# Fitting a nanobody to the helical face of a hemerythrin domain

A surface that mixes acidic and nonpolar side chains poses a chemical problem. Covering the nonpolar groups is favorable, but it can also strip water from neighboring carboxylates, which then need new partners. The target here, a hemerythrin domain-containing protein from Pseudomonadota, presents such a surface on its helices. All structures and outcomes below are computed predictions, untested by experiment.

Target sequence: MSQISQYMTQDHRACDERFASAEEAVSTQDWESAAVQFEGFQQAMERHLGMEEETLFPEFEQATGNTMGPTQMMRMEHEQMRDLIRQLAAALHAQDVDTYLGVSETLLIMMQQHNVKEEQILYPMTDQALGGTDVLDRMQQR

Starting nanobody sequence: DVQLQESGGGLVQAGGSLRLSCAASGSISSFRMMGWWRQAPGKEREFVARIRKSGSTLLADSVKGRFTISIDSAENTLALQMNRLKPEDTAVYYCFAYYKYFYWGQGTQVTVSS

This is the structural model for those sequences.
């Protein structure tokens, strides 16, 4: 069953949309909208990463005994993405369009490579290992 | 909803060339960027090239100098010209387009024989 995969993949798409809204507001130099849209992206991303780091990854690791595999790589990539998000926040505060758009392209590419690994490899593994558990319900309640 | 369809893949000898095309169901001018990713058997999908609406291009280091990405607005297509192909270029090549989401095509196989 693919319920974890489906939910988390849909959440990736929702984060993508918020990312794009913030990027568009910056590109048109609508700084009031850019601040609102970026905050929305930041909150959605932290909710997504929190679901994985606080619930999905630990449950997967416990169920499989695998702590050296894909979840550790994903955690490392999460920290890289957070660093880029901090750089975006700084560029936004400085109203620096060129820096924001340069960093945002780097983050966009990293996010898509990261998301494909999760969608094609990790999430199907979590469906198999955690199907029938309350993990999905606990993630949805955050 | 955007549909992307790749074409132009095939079998080619090392050192040869191929030109991939990607047709889009919507106006290509509405995307902020388009590009190509590839996935070799047993490997992660990796970035190859992208072109922004402005015409600005970016290519992965592994293909710089050998691949060229372009848009044909009149034909509403994205192209990837691949020259001096190597066996390590063997992969399924996916077209992508970015607007609010990343849209992916179904892929076209490129096989480079030694």
């Amino acid at each position: 069953m693919s319920q974890i995969s489906q939910y988390m993949t849909q959440d990736h798409r929702a984060c993508d949309e918020r990312f794009a809204s913030a990027e568009e507001a910056v590109s048109t130099q609508d700084w009031e909208s850019a601040a609102v849209q970026f905050e929305g992206f930041q909150q959605a991303m932290e909710r997504h990463l929190g679901m994985e780091e606080e619930t999905l990854f630990p449950e997967f690791e416990q169920a499989t005994g695998n702590t050296m595999g894909p979840t550790q790589m994903m955690r490392m990539e999460h920290e890289q993405m957070r660093d880029l998000i901090r750089q975006l926040a700084a560029a936004l505060h400085a109203q620096d369009v060129d820096t924001y758009l340069g960093v945002s392209e780097t983050l966009l590419i990293m996010m898509q490579q990261h998301n494909v690994k999760e969608e094609q490899i990790l999430y199907p593994m979590t469906d198999q290992a955690l199907g029938g558990t309350d993990v999905l319900d606990r993630m949805q309640q955050r | 909803d955007v549909q992307l369809q790749e074409s132009g893949g095939g079998l080619v000898q090392a050192g040869g060339s191929l030109r991939l095309s990607c047709a889009a169901s919507g106006s290509i001018s509405s995307f902020r960027m388009m590009g190509w990713w590839r996935q070799a058997p047993g490997k992660e999908r990796e970035f190859v090239a992208r072109i922004r609406k402005s015409g600005s291009t970016l290519l992965a280091d592994s293909v710089k100098g050998r691949f060229t990405i372009s848009i044909d607005s009149a034909e509403n297509t994205l192209a990837l010209q691949m020259n001096r192909l190597k066996p390590e270029d063997t992969a399924v090549y996916y077209c992508f387009a970015y607007y609010k989401y990343f849209y992916w095509g179904q892929g076209t196989q490129v096989t480079v024989s030694s």

Numbering is sequential along each chain and follows no antibody scheme. In the starting model, binder Arg32 in CDR1 forms a salt bridge with target Glu23, while Arg50 and Arg52 in CDR2 pair with target Glu105. From CDR3, Tyr98 and Phe102 rest against target Leu108, and Tyr101 hydrogen bonds to target Glu17. The nanobody framework covers the target from Ile109 to Gln120.

Each trial mutates the baseline, meaning the best design so far, and is compared with it.

## The loops facing target Glu23

Trial 1 makes R32Y, and the prediction is a loss in affinity. Binder Arg32 lies against target Glu23 and pairs with its charge, whereas the tyrosine variant cannot be placed reliably. A bulky ring may suit this polar spot poorly. The starting design remains the baseline.

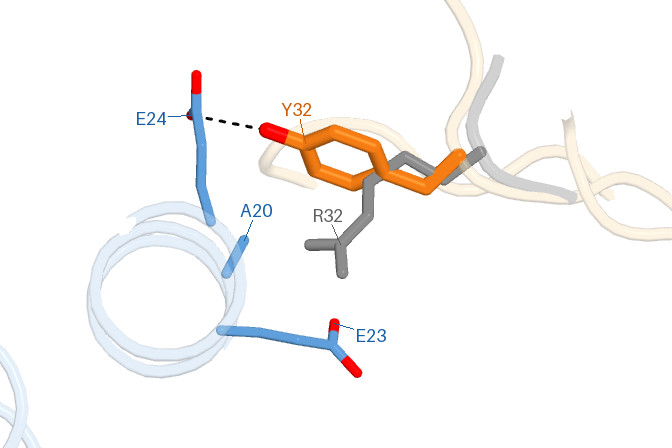
R32Y beside target Ala20, Glu23 and Glu24, with the old side chain in gray, the new one in orange and target residues in blue. Dashes in these pictures mark polar contacts in a single prediction; the description keeps to bonds found in a majority of the models.

In trial 2, Y98W is predicted to bind far better than the baseline. The tyrosine hydrogen bonds to target Glu23 and touches Leu108. Tryptophan gives up that bond in this model but spreads across target Ala20, Glu23 and Leu108, suggesting that its larger ring fills the space more completely.

Nearby, binder Arg32 shifts its packing from target Glu23 to Glu24 and adds a salt bridge there, while binder Arg52 gains one with target Glu23. Y98W is carried forward.

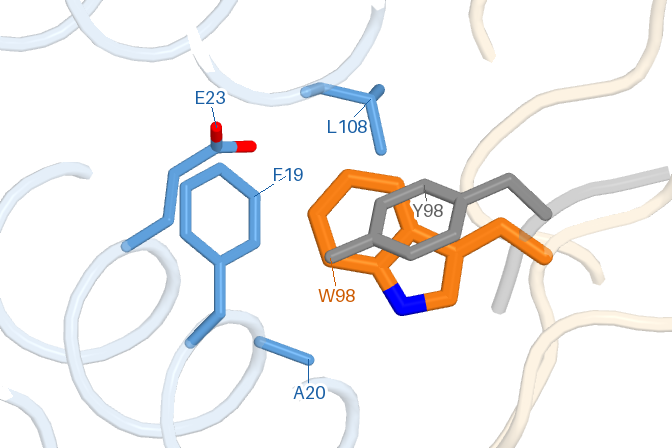
Y98W with target Phe19, Ala20, Glu23 and Leu108.

## CDR3 and the surface from target Glu17 to Leu108

When trial 3 introduces W98I, Y101F and F102M, the modelled complex is much weaker. In the baseline, binder Trp98 covers its patch, Tyr101 leans on target Glu17, and binder Phe102 reaches target Asp16, Phe19, Leu108 and Gln112. The variant has no dependable binding geometry. Losing two broad rings is a plausible cause, although the three effects cannot be separated.

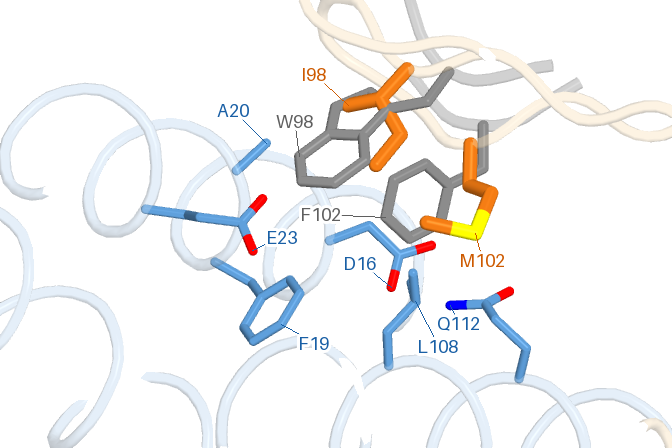
F102M and W98I among target Asp16, Phe19, Ala20, Glu23, Leu108 and Gln112.

Trial 4 sets R50Y, Y101R and F102I against the baseline, and predicted binding is far inferior. The variant removes a positive partner of target Glu105 and replaces the rings that meet target Glu17 and Leu108. Its position on the target is uncertain, and no single mutation can be blamed.

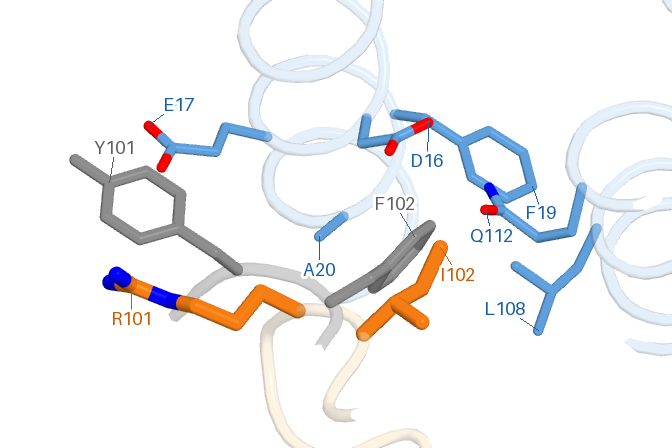
F102I and Y101R with target Asp16, Glu17, Phe19, Ala20, Leu108 and Gln112.

Trial 5 combines R50I, F96Y and F102L, giving a large computed loss in affinity. Binder Phe96 only grazes target Gln112, whereas binder Arg50 and Phe102 make substantial contacts. No convincing arrangement emerges for the variant. Like the two preceding combinations, it removes the ring at binder position 102, but the accompanying mutations leave that clue inconclusive. All three combinations are discarded.

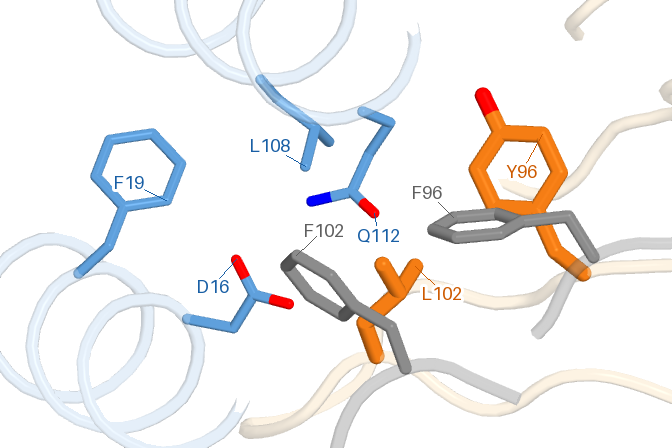
F102L and F96Y near target Asp16, Phe19, Leu108 and Gln112.

In trial 6, Y101R alone is expected to bind better than the baseline. Arginine lies against target Glu17 as tyrosine does, and its positive charge may suit that acid well enough to offset the nearby target Arg13.

Other contacts adjust too. At target Glu23, binder Trp98 exchanges packing for a hydrogen bond, Arg32 regains packing and Arg52 loses its salt bridge. Binder Met33 now meets target Glu105, and binder Phe102 leaves target Asp16. Y101R joins the baseline, showing that an unfavorable combination such as trial 4 can hide a useful mutation.

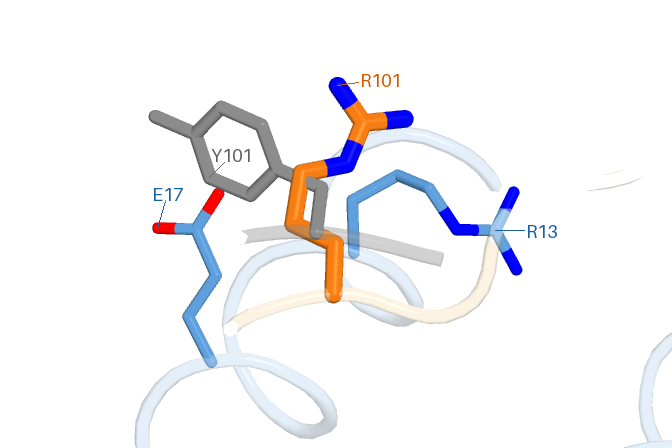
Y101R with target Arg13 and Glu17.

## The acidic flanks and the nonpolar center

With R32L in trial 7, the predicted complex is much weaker. Binder Arg32 pairs with both target Glu23 and Glu24, while leucine merely brushes Glu23. Framework Trp37 also loses its contact with target Gln112. A hydrocarbon side chain probably makes a poor neighbor for carboxylates, since it offers them no hydrogen bonds.

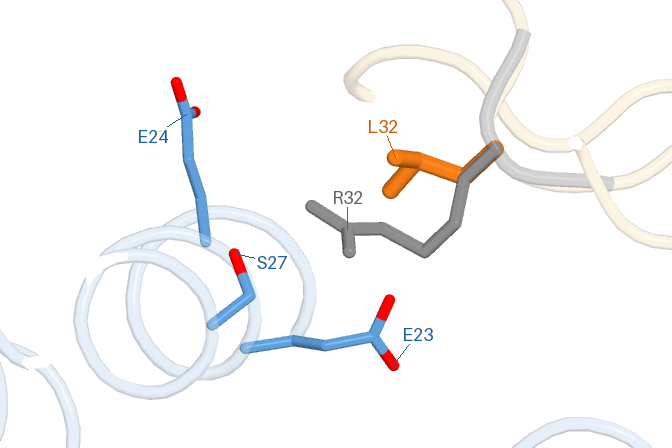
R32L beside target Glu23, Glu24 and Ser27.

Trial 8 compares L58K with the baseline, and computed binding is about the same. Leucine and lysine each make only glancing contact with target Glu105, so the added charge finds no salt bridge. Binder Arg32 gains a hydrogen bond to target Ser27 without evident benefit, and the baseline keeps Leu58.

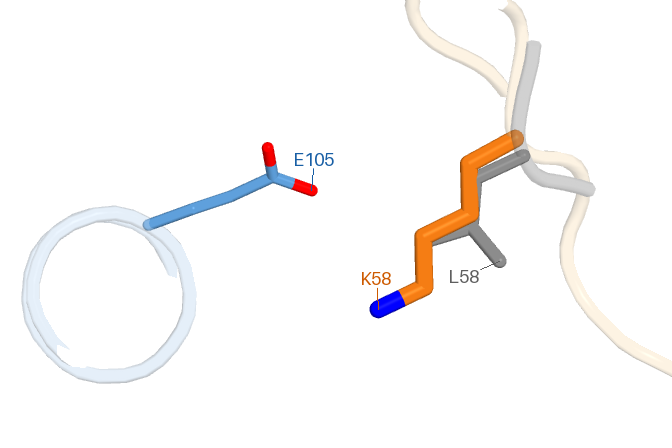
L58K near target Glu105.

Trial 9 makes F102W, with a predicted loss in affinity. Both rings rest on target Leu108 and Gln112, and binder Arg32 again gains a hydrogen bond to target Ser27. These contacts do not explain the loss. The larger ring may simply fit less comfortably here than at binder position 98.

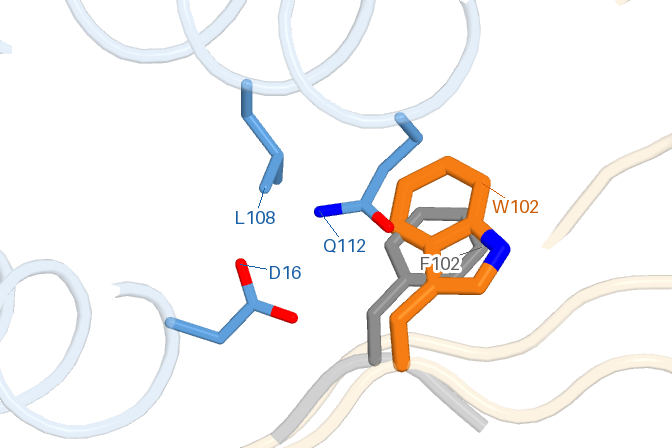
F102W with target Asp16, Leu108 and Gln112.

In trial 10, L58N binds far worse than the baseline in the prediction. Asparagine, like leucine, scarcely reaches target Glu105, yet framework Arg45 and Trp104 both lose their packing against target Val116. The nanobody may have shifted as a whole, although the local contacts do not show why.

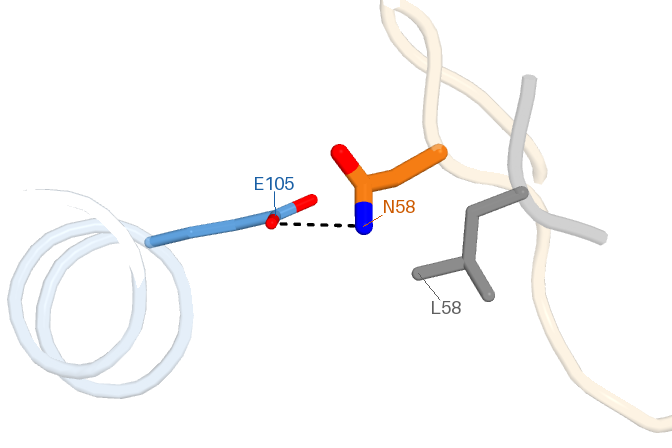
L58N near target Glu105.

## CDR1 and CDR2 at target Glu23 and Glu105

When trial 11 introduces R52Y, K100F and F102S, the complex is expected to be much weaker. The mutations remove binder Arg52's salt bridge to target Glu105, a lysine at the fringe of target Asp16, Glu17 and Ala20, and the ring covering target Leu108 and Gln112. The variant cannot be positioned with confidence, and lost charge and lost packing could both contribute.

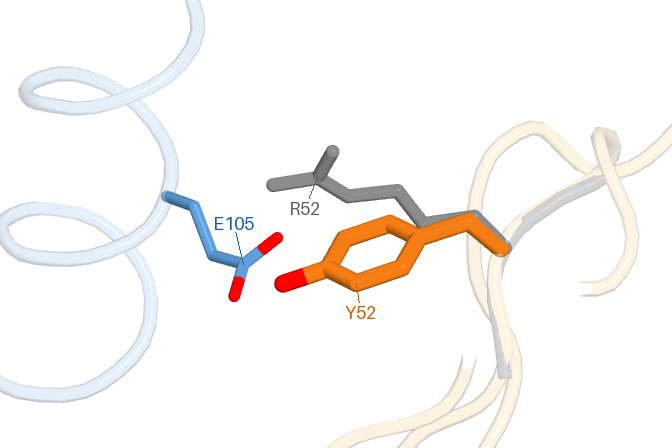
R52Y near target Glu105, with the variant laid onto the earlier design's pose.

Trial 12 sets R32I against the baseline, and modelled binding is inferior. Arginine's salt bridges to target Glu23 and Glu24 disappear, and isoleucine makes no persistent contact in return. As with leucine, a nonpolar group seems ill matched to this edge.

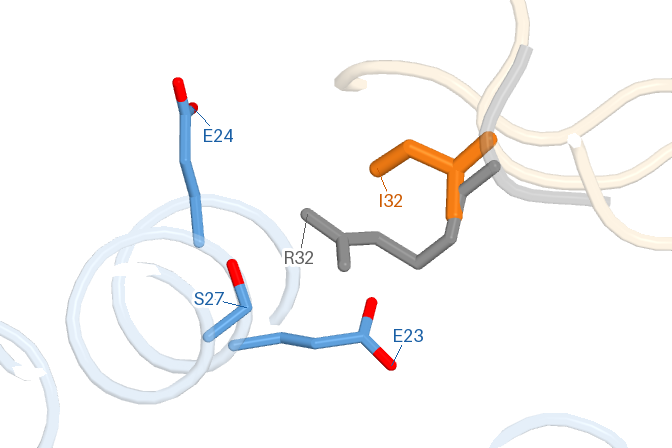
R32I beside target Glu23, Glu24 and Ser27.

Trial 13 makes R32D, and the computed loss in affinity is large. Aspartate has no stable contact with the target glutamates that arginine engages, and it probably repels them. Binder Trp98 also loses its hydrogen bond to target Glu23, and binder Arg50 its packing against target Glu105.

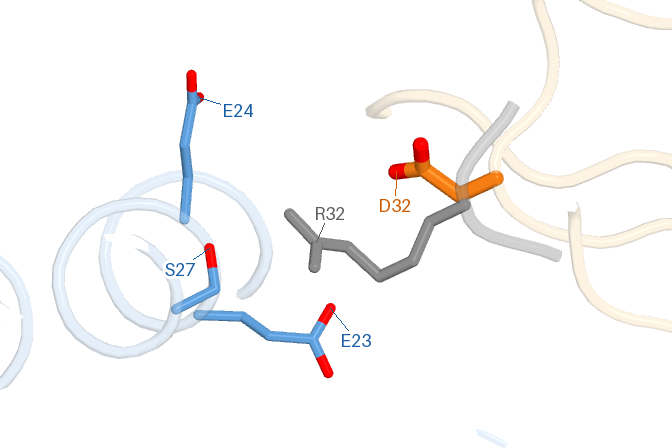
R32D beside target Glu23, Glu24 and Ser27.

In trial 14, the combination of R32S, R50F and F102W is predicted to bind far worse than the baseline. It removes arginines from both acidic patches and enlarges the ring over target Leu108, and no reliable complex results. F102W is unfavorable alone, but the shares of the other two mutations are unknown.

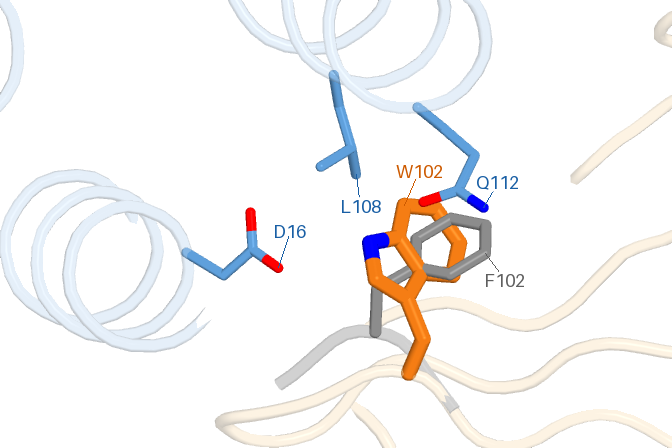
F102W with target Asp16, Leu108 and Gln112.

With R52Y alone in trial 15, the modelled complex is much weaker. Tyrosine cannot reproduce arginine's salt bridge to target Glu105, and the variant's placement is unresolved. Binder Arg50 is still present, which suggests that it cannot compensate for the lost charge, or that the ring itself fits badly.

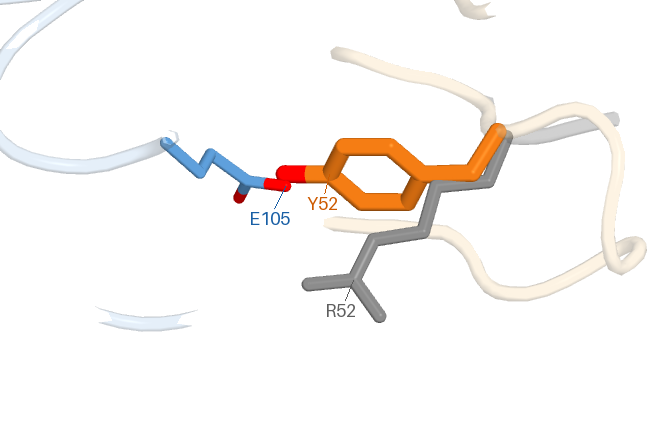
R52Y and target Glu105, with the variant superimposed on the earlier design's pose.

Trial 16 compares M33R with the baseline, and predicted binding is far inferior. Methionine lies against target Glu105, while arginine forms salt bridges with target Glu23 and Glu105 and touches Leu108. However, target Glu23 loses its packing and salt bridge with binder Arg32 and its hydrogen bond with binder Trp98. The new arginine appears to compete for an acid that already has partners. The baseline still carries only Y98W and Y101R.

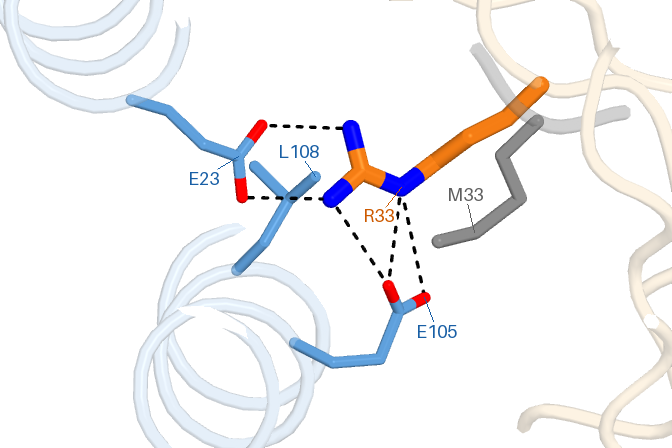
M33R among target Glu23, Glu105 and Leu108.

## The rim of the interface

Trial 17 combines K53R, L58K and Y99G, giving a predicted gain in affinity. Binder position 53 makes no lasting target contact before or after, and position 58 still only skims target Glu105. Binder Gly99 lightly touches target Ala20, whereas the tyrosine has no steady partner.

Elsewhere, framework Glu44 gains a hydrogen bond to target Gln113, and binder Trp98 regains packing against target Glu23. Glycine may let CDR3 settle more closely, but only L58K has been tested alone, with little effect, so the credit cannot be assigned. All three mutations are carried forward.

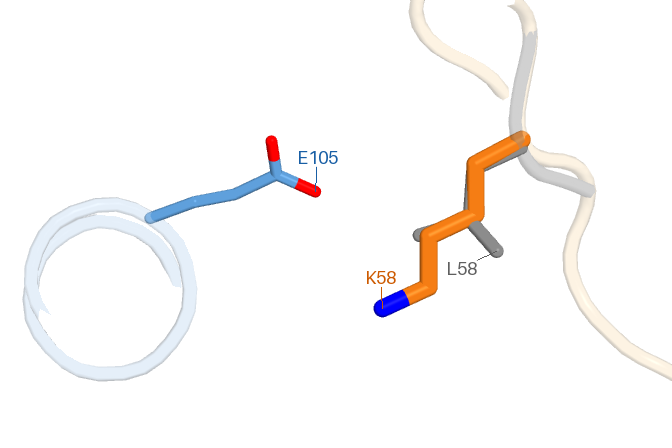
L58K near target Glu105.

In trial 18, R32N is predicted to bind about as well as the baseline. Arginine packs and forms salt bridges with target Glu23 and Glu24, while asparagine only just reaches them. Those bridges therefore seem dispensable, at least in this background. A small, neutral, polar group may be tolerated where a nonpolar, aromatic or acidic one is not. The baseline keeps Arg32.

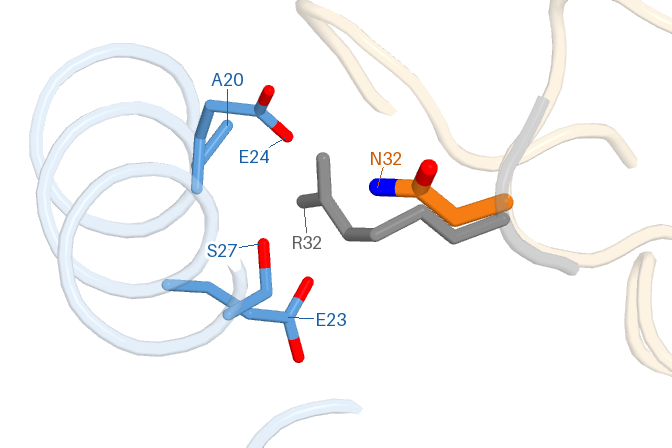
R32N with target Ala20, Glu23, Glu24 and Ser27.

## The whole interface

The best design comes from trial 17 and carries K53R, L58K, Y98W, Y99G and Y101R. It is predicted to bind far better than the starting nanobody, and its interface is modelled with confidence.

Final sequence: DVQLQESGGGLVQAGGSLRLSCAASGSISSFRMMGWWRQAPGKEREFVARIRRSGSTKLADSVKGRFTISIDSAENTLALQMNRLKPEDTAVYYCFAWGKRFYWGQGTQVTVSS

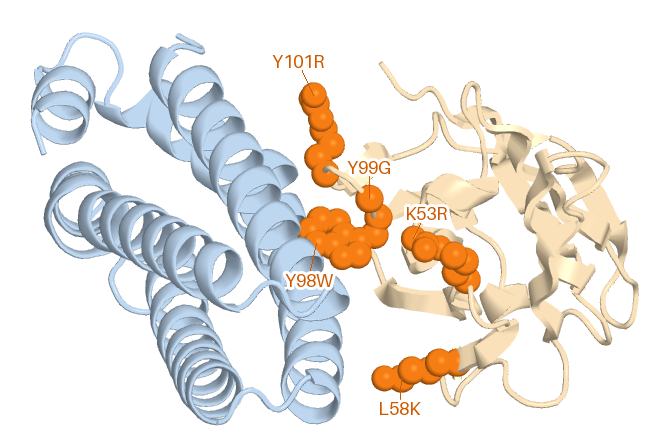
The final complex, with the target in pale blue, the binder in pale orange and side chains that differ from the start as orange spheres.

The predictions favor an aromatic center over target Leu108, with each ring sized to its place. Tryptophan at binder position 98 also spans target Phe19, Ala20 and Glu23 and hydrogen bonds to that glutamate. At binder position 102, phenylalanine is preferred to tryptophan, while nonaromatic replacements appear only in combinations, all unfavorable.

Around this center, the models favor positive partners for the acids. Binder Arg50 and Arg52 pair with target Glu105, although only Arg52 is tested alone, and binder Arg101 forms a salt bridge with target Glu17 in the final model. Binder position 32 accepts arginine or asparagine. Framework Trp37, Gln39, Glu44, Arg45, Phe47 and Trp104 provide packing and polar contacts from target Ile109 to Gln120, with no alternatives tried.

In the binder, the predictions argue against nonpolar, aromatic or acidic residues at position 32, tyrosine at 52 and asparagine at 58. They also disfavor arginine at 33, where new salt bridges come at the expense of existing contacts.